The nanobody covered a mostly helical surface of its target, a DNA-binding MarR family transcriptional regulator from Gammaproteobacteria. A hydrophobic patch lay between helices, with acidic side chains to one side and amide side chains to the other. All structures and binding effects described here were computed, not measured.

Target sequence: MEKRLFFLLNMSQHRLYKHVDQRSEKDLGVTIKQLAALYLLAKNEGCQLKAMCDGLGLNNSAVTGLTQRLEKNALIRREACSIDRRASQLYLTEKGQSKIEAAAPLLQEMNEAIQGEFSDEEITIVTRFLNHLMERF

Starting nanobody sequence: QVKLEESGGGLVQAGRSLRLSCAASEHLDKYFSVGWFRQAPGKERESVAVIWIARNSTSYADSVKGRFTISRDNAKKTLYLQMNSLKPEDTAVYYCAALEDLFSPYDSWGQGTQVTVSS

Modelled complex:
Amino acid sequence: MEKRLFFLLNMSQHRLYKHVDQRSEKDLGVTIKQLAALYLLAKNEGCQLKAMCDGLGLNNSAVTGLTQRLEKNALIRREACSIDRRASQLYLTEKGQSKIEAAAPLLQEMNEAIQGEFSDEEITIVTRFLNHLMERF
Amino acid sequence: QVKLEESGGGLVQAGRSLRLSCAASEHLDKYFSVGWFRQAPGKERESVAVIWIARNSTSYADSVKGRFTISRDNAKKTLYLQMNSLKPEDTAVYYCAALEDLFSPYDSWGQGTQVTVSS
């Protein structure tokens, strides 16, 4: 049994996200990071790039590329900020909202696969551990 | 945390109708989605019908489309499933569920109500 926590955390995340991205690209035409961005925007319409960076844990360059691709695919739209013309406010389109809804069954399937045959009690312990890491660091 | 309680299940003959209700402890309009799921013996739990709260739109499994109708009453904190033209294949335990976040699992489930459709 693997016991190296740094290895377990890093490699399990990479394997999971590779699988989820393959499914999400095939079924929905978007990556998991694109879905996360759309959902963050659905909860914070009118926000600027900085809010996206903070919410996604990504640098400005990564979020800029991500939002440009979402805009190109008509999943989001931009409006220039009336106070600072170099700043943009981001909004979800109807197509973007429909993409989020279409993603829900896939994400539920993935969450069920993550839990597997583990009990709800066992998953509660795992969730508590992962939240401890997020709070500590 | 929302508490959910299903009711309205029972034994019915094929071709007949049933209406399921789900009483919630909180208003349903704060969730990403609310829906009905079912699990037949020896099978995986499957989605039956879902309301997407932001747009108030609905989705149905192909096997029930045209026969089942999902609805809600926000004032009564209640989700409904109208099941018409029931078939033996609809026999299952039916659960209501609420999803707070797109990336979270469905972890707000009711205890379930048995629906048995006899031929």
């Amino acid at each position: 049994m693997e016991k190296r926590l740094f290895f377990l955390l890093n490699m399990s995340q990479h394997r999971l996200y590779k699988h989820v991205d393959q499914r999400s690209e095939k079924d929905l035409g978007v990556t998991i990071k694109q879905l996360a961005a759309l959902y963050l925007l659905a909860k914070n319409e009118g926000c600027q790039l900085k809010a996206m960076c903070d919410g996604l844990g990504l640098n400005n360059s990564a979020v800029t590329g991500l939002t440009q691709r979402l805009e190109k695919n008509a999943l989001i739209r931009r409006e220039a900020c009336s106070i600072d013309r170099r700043a943009s406010q981001l909004y979800l389109t109807e197509k973007g909202q429909s993409k989020i809804e279409a993603a829900a069954p896939l994400l539920q399937e993935m969450n069920e696969a993550i839990q597997g045959e583990f009990s709800d009690e066992e998953i509660t312990i795992v969730t508590r551990f992962l939240n401890h890491l997020m709070e500590r660091f | 945390q929302v508490k959910l309680e299903e009711s309205g299940g029972g034994l019915v003959q094929a071709g007949r109708s049933l209406r399921l209700s789900c009483a919630a402890s909180e208003h349903l309009d704060k969730y990403f989605s609310v829906g009905w799921f079912r699990q037949a013996p020896g099978k995986e739990r499957e989605s039956v019908a879902v309301i997407w709260i932001a747009r108030n739109s609905t989705s149905y499994a192909d096997s029930v489309k045209g026969r089942f109708t999902i609805s809600r009453d926000n004032a009564k904190k209640t989700l409904y499933l109208q099941m018409n033209s029931l078939k033996p294949e609809d026999t299952a335990v039916y659960y209501c569920a609420a999803l707070e976040d797109l990336f979270s699992p469905y972890d707000s489930w009711g205890q379930g109500t048995q629906v048995t459709v006899s031929s």

The starting design reached the hydrophobic patch with F32 in CDR1 and L102 and F103 in CDR3, while CDR2 faced the acidic residues. Each round was compared with the baseline, the best design so far. Nanobody numbering is sequential along the chain.

## Round 1: Positions 55 and 57

R55→E and S57→E, made together in CDR2, were predicted to weaken binding greatly. The binder's R55 had formed salt bridges with target E94 and E101, and S57 had only grazed E101. The variant could not be placed reliably on the target, but repulsion between the new glutamates and this acidic patch was a likely cause.

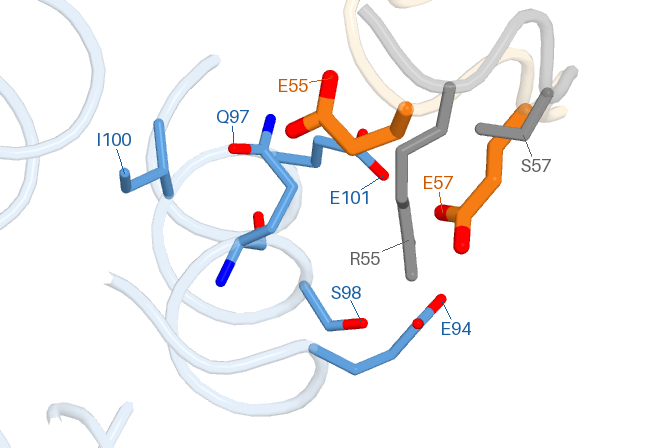
R55→E and S57→E laid onto the earlier pose near target E94, Q97, S98 and E101, with old side chains gray, new ones orange and target residues blue. In every panel, a dashed line is a polar contact in that particular model; some don't hold up in repeat predictions, and the text doesn't count them.

## Round 2: Position 105

With P105→Q in CDR3, predicted binding was improved. Both proline and glutamine packed against target N111, so the contacts did not explain the gain, though a flexible amide may have suited this polar edge. Q105 entered the baseline.

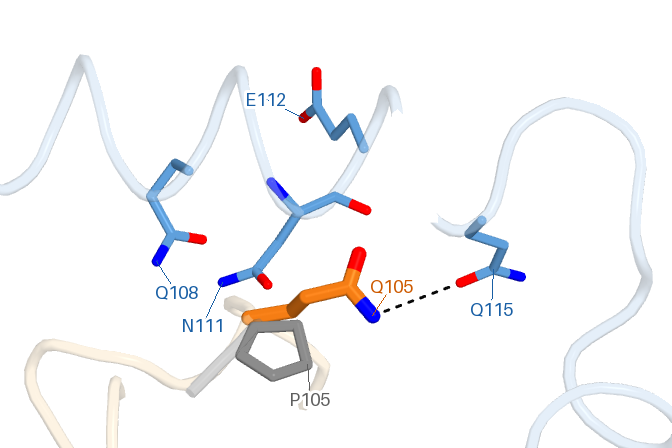
P105→Q beside target Q108, N111, E112 and Q115.

## Round 3: Position 105

Q105→W was expected to reduce affinity sharply. Tryptophan kept the contact with target N111 and also reached Q115 and I123, but binder S104 and Y106 lost their backbone hydrogen bonds to target Q108, and Y106 its packing. The bulky ring probably gained its reach by displacing the loop. Glutamine stayed.

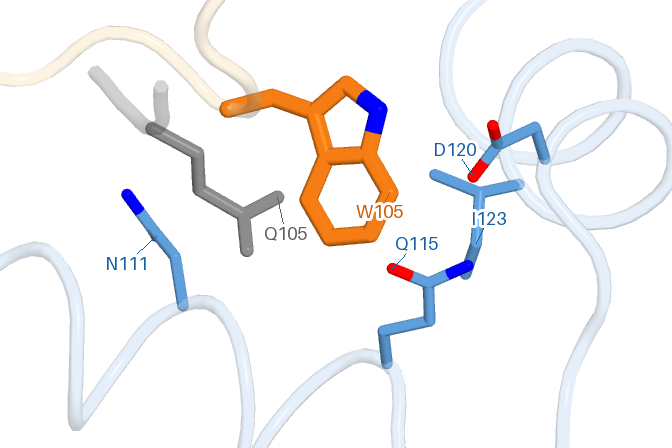
Q105→W near target N111, Q115, D120 and I123, with the old binder laid onto the new pose.

## Round 4: Position 106

Predicted binding was reduced by Y106→A in CDR3. Tyrosine had packed on target Q108 and hydrogen-bonded to it through the backbone. Alanine made no lasting contact, and binder S104 also lost its bond to Q108, suggesting that the side chain had helped position the neighboring backbone.

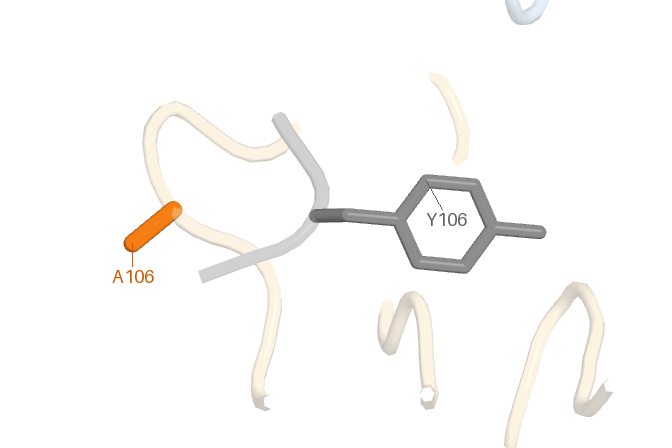
Y106→A with the old binder laid onto the new pose and no target residue close enough to draw.

## Round 5: Position 57

S57→R in CDR2 was predicted to strengthen binding. In the baseline, serine had offered one hydrogen bond to target E101. Arginine formed salt bridges with target E94 and E101, packed on Q97 and E101, and hydrogen-bonded to S98. Its length and positive charge appeared well matched to the acidic helix, and R57 joined Q105 in the baseline.

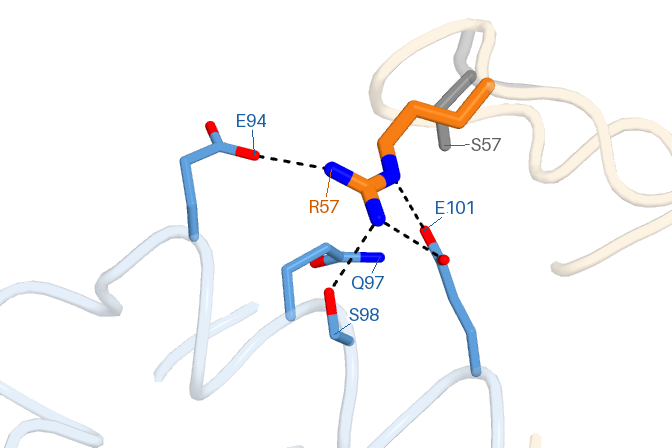
S57→R facing target E94, Q97, S98 and E101.

## Round 6: Position 99

L99→Y in CDR3 was expected to reduce affinity. Tyrosine packed on target Q108 as leucine had, and binder F32 and A54 gained contacts. However, binder S104 lost its bond to Q108, R55 its bond to the backbone of target L92, and L102 its packing on target I100. The larger ring may have shifted the whole binder.

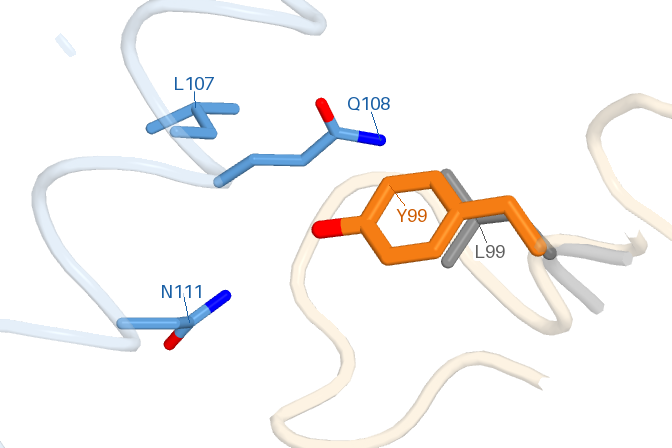
L99→Y beside target L107, Q108 and N111.

## Round 7: Positions 32 and 102

When F32→L in CDR1 was paired with L102→Y in CDR3, predicted binding was strongly reduced. Binder L32 kept target Y39 but exchanged I100 for A42 and K43. Binder L102 had packed against target Y39, I100, A104 and L107; tyrosine kept only Y39 and bonded to the backbone of target G55. Binder D101 also lost its hold on Y39. The hydrophobic center seemed disrupted, though neither substitution could be blamed alone.

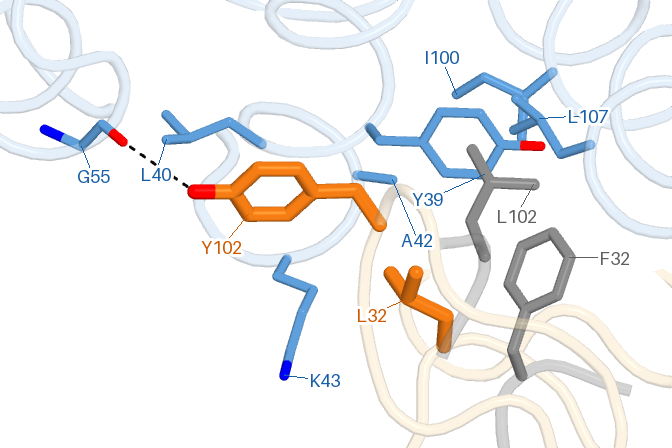
F32→L and L102→Y among target Y39, A42, K43, G55, I100 and L107.

## Round 8: Positions 99 and 103

The CDR3 pair L99→K and F103→Y was predicted to weaken binding. Lysine replaced packing on target Q108 with a hydrogen bond. Binder F103 had touched target I32, L35, A36, Y39 and L107, whereas tyrosine packed only on the last two and made a backbone bond to N111. Binder S104 lost its bonds to target Q108 and N111. A hydroxyl may have been unwelcome in this nonpolar pocket, but its effect was not separated from the lysine's.

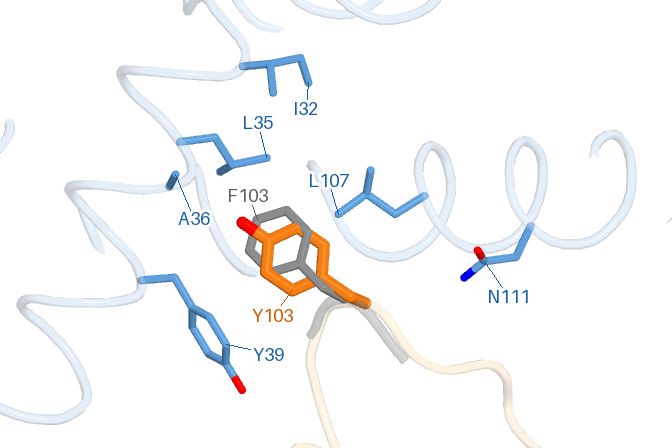
F103→Y among target I32, L35, A36, Y39, L107 and N111.

## Round 9: Positions 32 and 103

F32→R with F103→I was expected to reduce affinity severely. Both phenylalanines had rested on the hydrophobic patch, sharing target Y39. No dependable pose emerged, so the new contacts were unknown. Replacing one ring with a charge and the other with a smaller, branched side chain plausibly cost much of that packing.

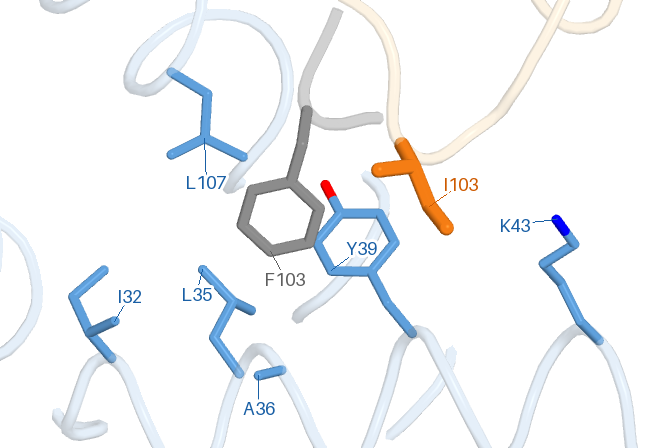
F103→I near target I32, L35, A36, Y39 and L107.

## Round 10: Positions 57 and 104

Predicted binding was greatly reduced after R57→L in CDR2 and S104→N in CDR3. Leucine retained packing on target Q97 but none of arginine's salt bridges or its hydrogen bond. Asparagine lost serine's backbone bonds to target Q108 and N111. Polar contacts thus disappeared at both ends of the interface, and either loss could have contributed.

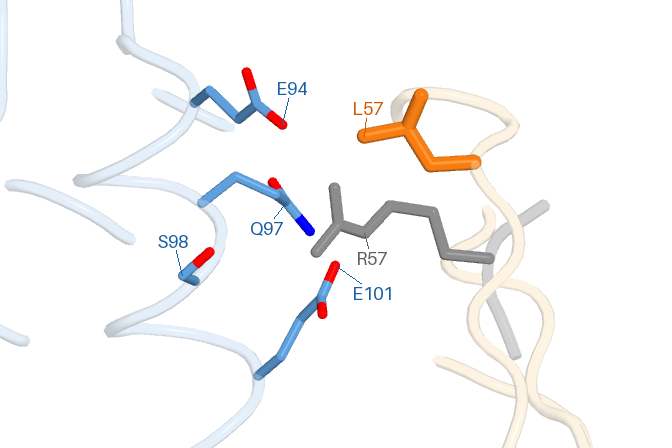
R57→L facing target E94, Q97, S98 and E101.

## Round 11: Position 99

L99→I was predicted to weaken binding. Isoleucine only brushed target Q108, where leucine had packed. The hydrogen bonds of CDR2 rearranged, and binder L102 lost target I100, as it had with tyrosine at 99. Since even an isomer fell short, leucine's shape probably mattered beyond its hydrophobicity.

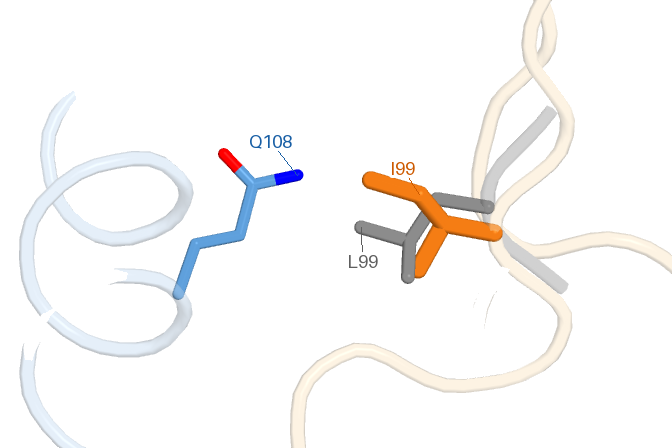
L99→I beside target Q108.

## Round 12: Positions 32 and 55

Combining F32→I with R55→Q was expected to reduce affinity by a wide margin. Isoleucine kept target Y39 but missed I100. Binder R55, by now bridging target E45 and E94 and bonding to the L92 backbone, gave way to a glutamine that kept the packing on Q97 and bonded to the A42 backbone. Lost charge pairing and lost packing were both plausible causes.

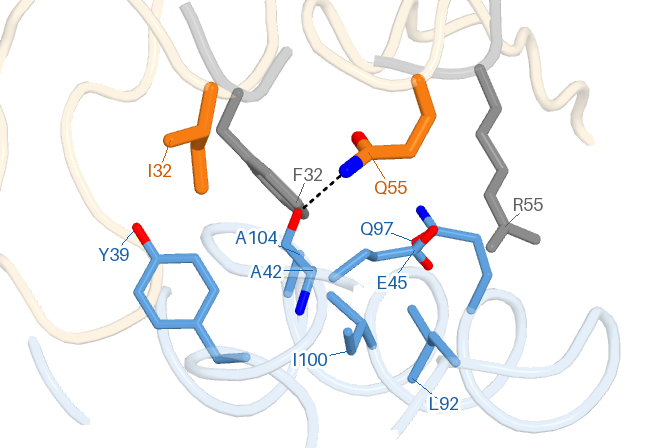
F32→I and R55→Q near target Y39, A42, E45, L92, Q97 and I100.

## Round 13: Position 106

Y106→N was predicted to weaken binding substantially. Like alanine, asparagine kept neither tyrosine's packing nor its backbone bond to target Q108. Binder D107 picked up a bond to Q108, but R55, R57 and L102 each lost a contact. A small polar side chain apparently could not stand in for tyrosine.

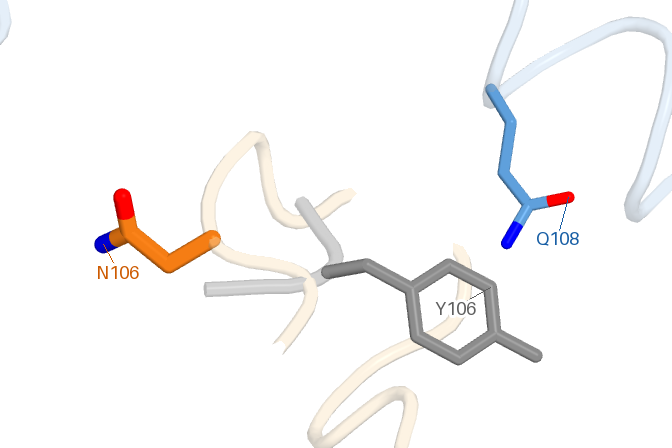
Y106→N near target Q108.

## Round 14: Position 101

For D101→R in CDR3, predicted binding was heavily reduced. The aspartate had packed on and hydrogen-bonded to target Y39, and in the starting design it had also paired with target K43. The variant's pose was too uncertain to read, but a long, positive side chain near that lysine would probably have been repelled or crowded.

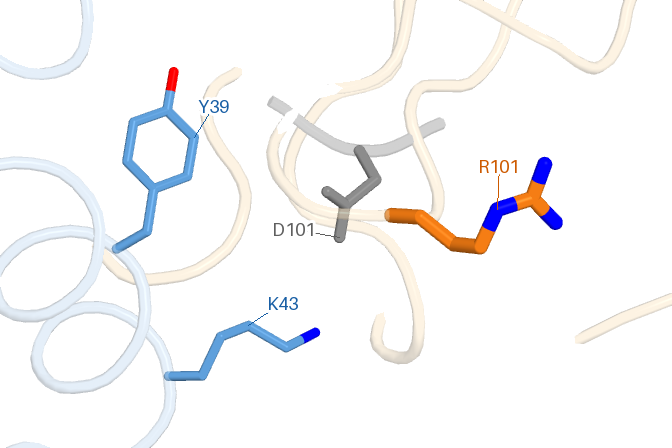
D101→R near target Y39 and K43.

## Round 15: Positions 103 and 104

F103→W and S104→R together were expected to enhance affinity. Tryptophan kept all of phenylalanine's partners, target I32, L35, A36, Y39 and L107, and made a backbone bond to N111. Arginine kept serine's backbone bond to target Q108 but not the one to N111. The larger ring may have filled the pocket more fully, although neither substitution was tested alone. Both entered the baseline.

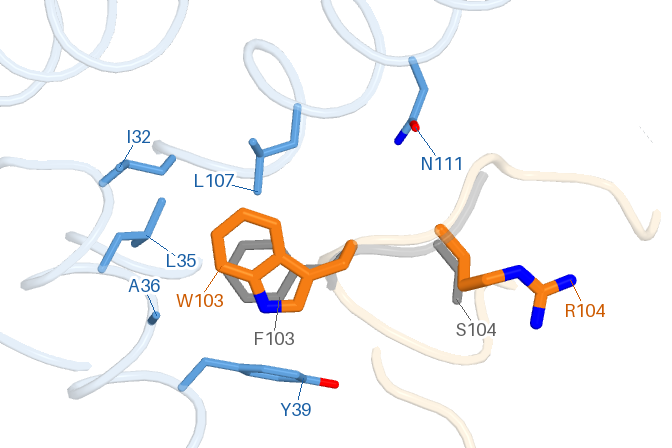
F103→W and S104→R near target I32, L35, A36, Y39, L107 and N111.

## Round 16: Position 32

Predicted binding was reduced with F32→V. Valine touched target Y39 but not I100, and binder D101 lost its salt bridge to target K43. Leucine and isoleucine at 32 had also missed I100, which suggested that spanning both residues took phenylalanine's ring.

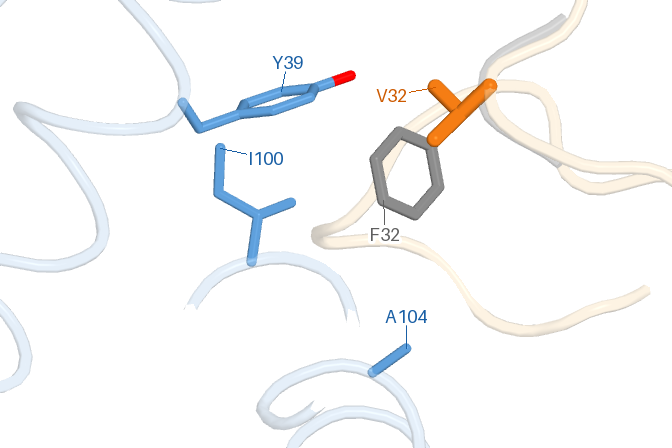
F32→V near target Y39, I100 and A104.

## Round 17: Position 106

Y106→F was expected to reduce affinity. Phenylalanine preserved both the packing and the backbone bond to target Q108, so the contacts left the decline unexplained. The missing hydroxyl may have mattered for solvation or loop shape. Tyrosine was retained.

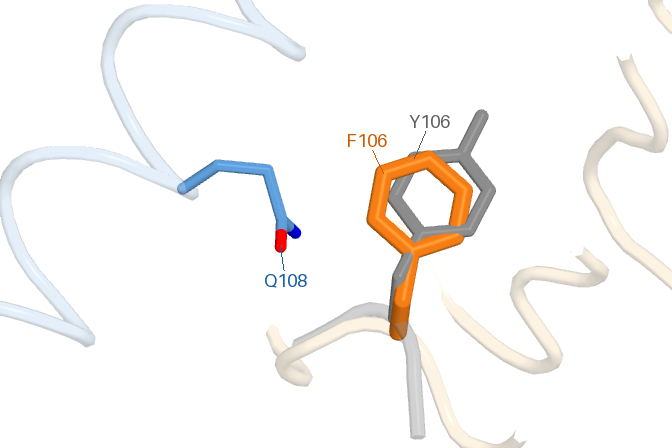
Y106→F beside target Q108.

## What the predictions favored

The best design came from round 15 and carried S57→R, F103→W, S104→R and P105→Q. Its predicted binding was greatly improved over the start, and its interface was modelled with confidence.

Final nanobody sequence: QVKLEESGGGLVQAGRSLRLSCAASEHLDKYFSVGWFRQAPGKERESVAVIWIARNRTSYADSVKGRFTISRDNAKKTLYLQMNSLKPEDTAVYYCAALEDLWRQYDSWGQGTQVTVSS

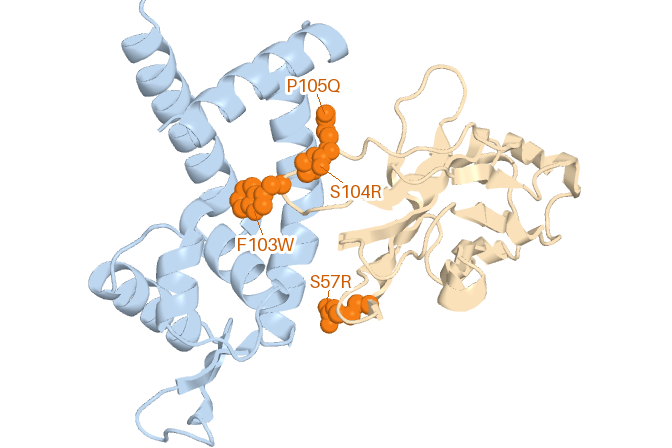
The final complex, with the target pale blue, the binder pale orange and side chains that differ from the start as orange spheres.

At the hydrophobic patch around target Y39, the predictions favored binder F32, L102 and a large, mostly nonpolar ring at 103, with tryptophan the best when accompanied by R104. Charge preferences were local: binder R55 and R57 suited target E45, E94 and E101, while binder D101 suited target Y39 and K43. Along target Q108 and N111, the preference was for binder L99, Q105 and Y106, which appeared to keep the CDR3 backbone placed for hydrogen bonding.

The predictions argued against acidic or neutral replacements for the CDR2 arginines, though these were tried only in pairs. On the binder, they also disfavored a positive charge at 101, a smaller side chain at 32, a bulky ring at 105, and even close relatives of L99 and Y106.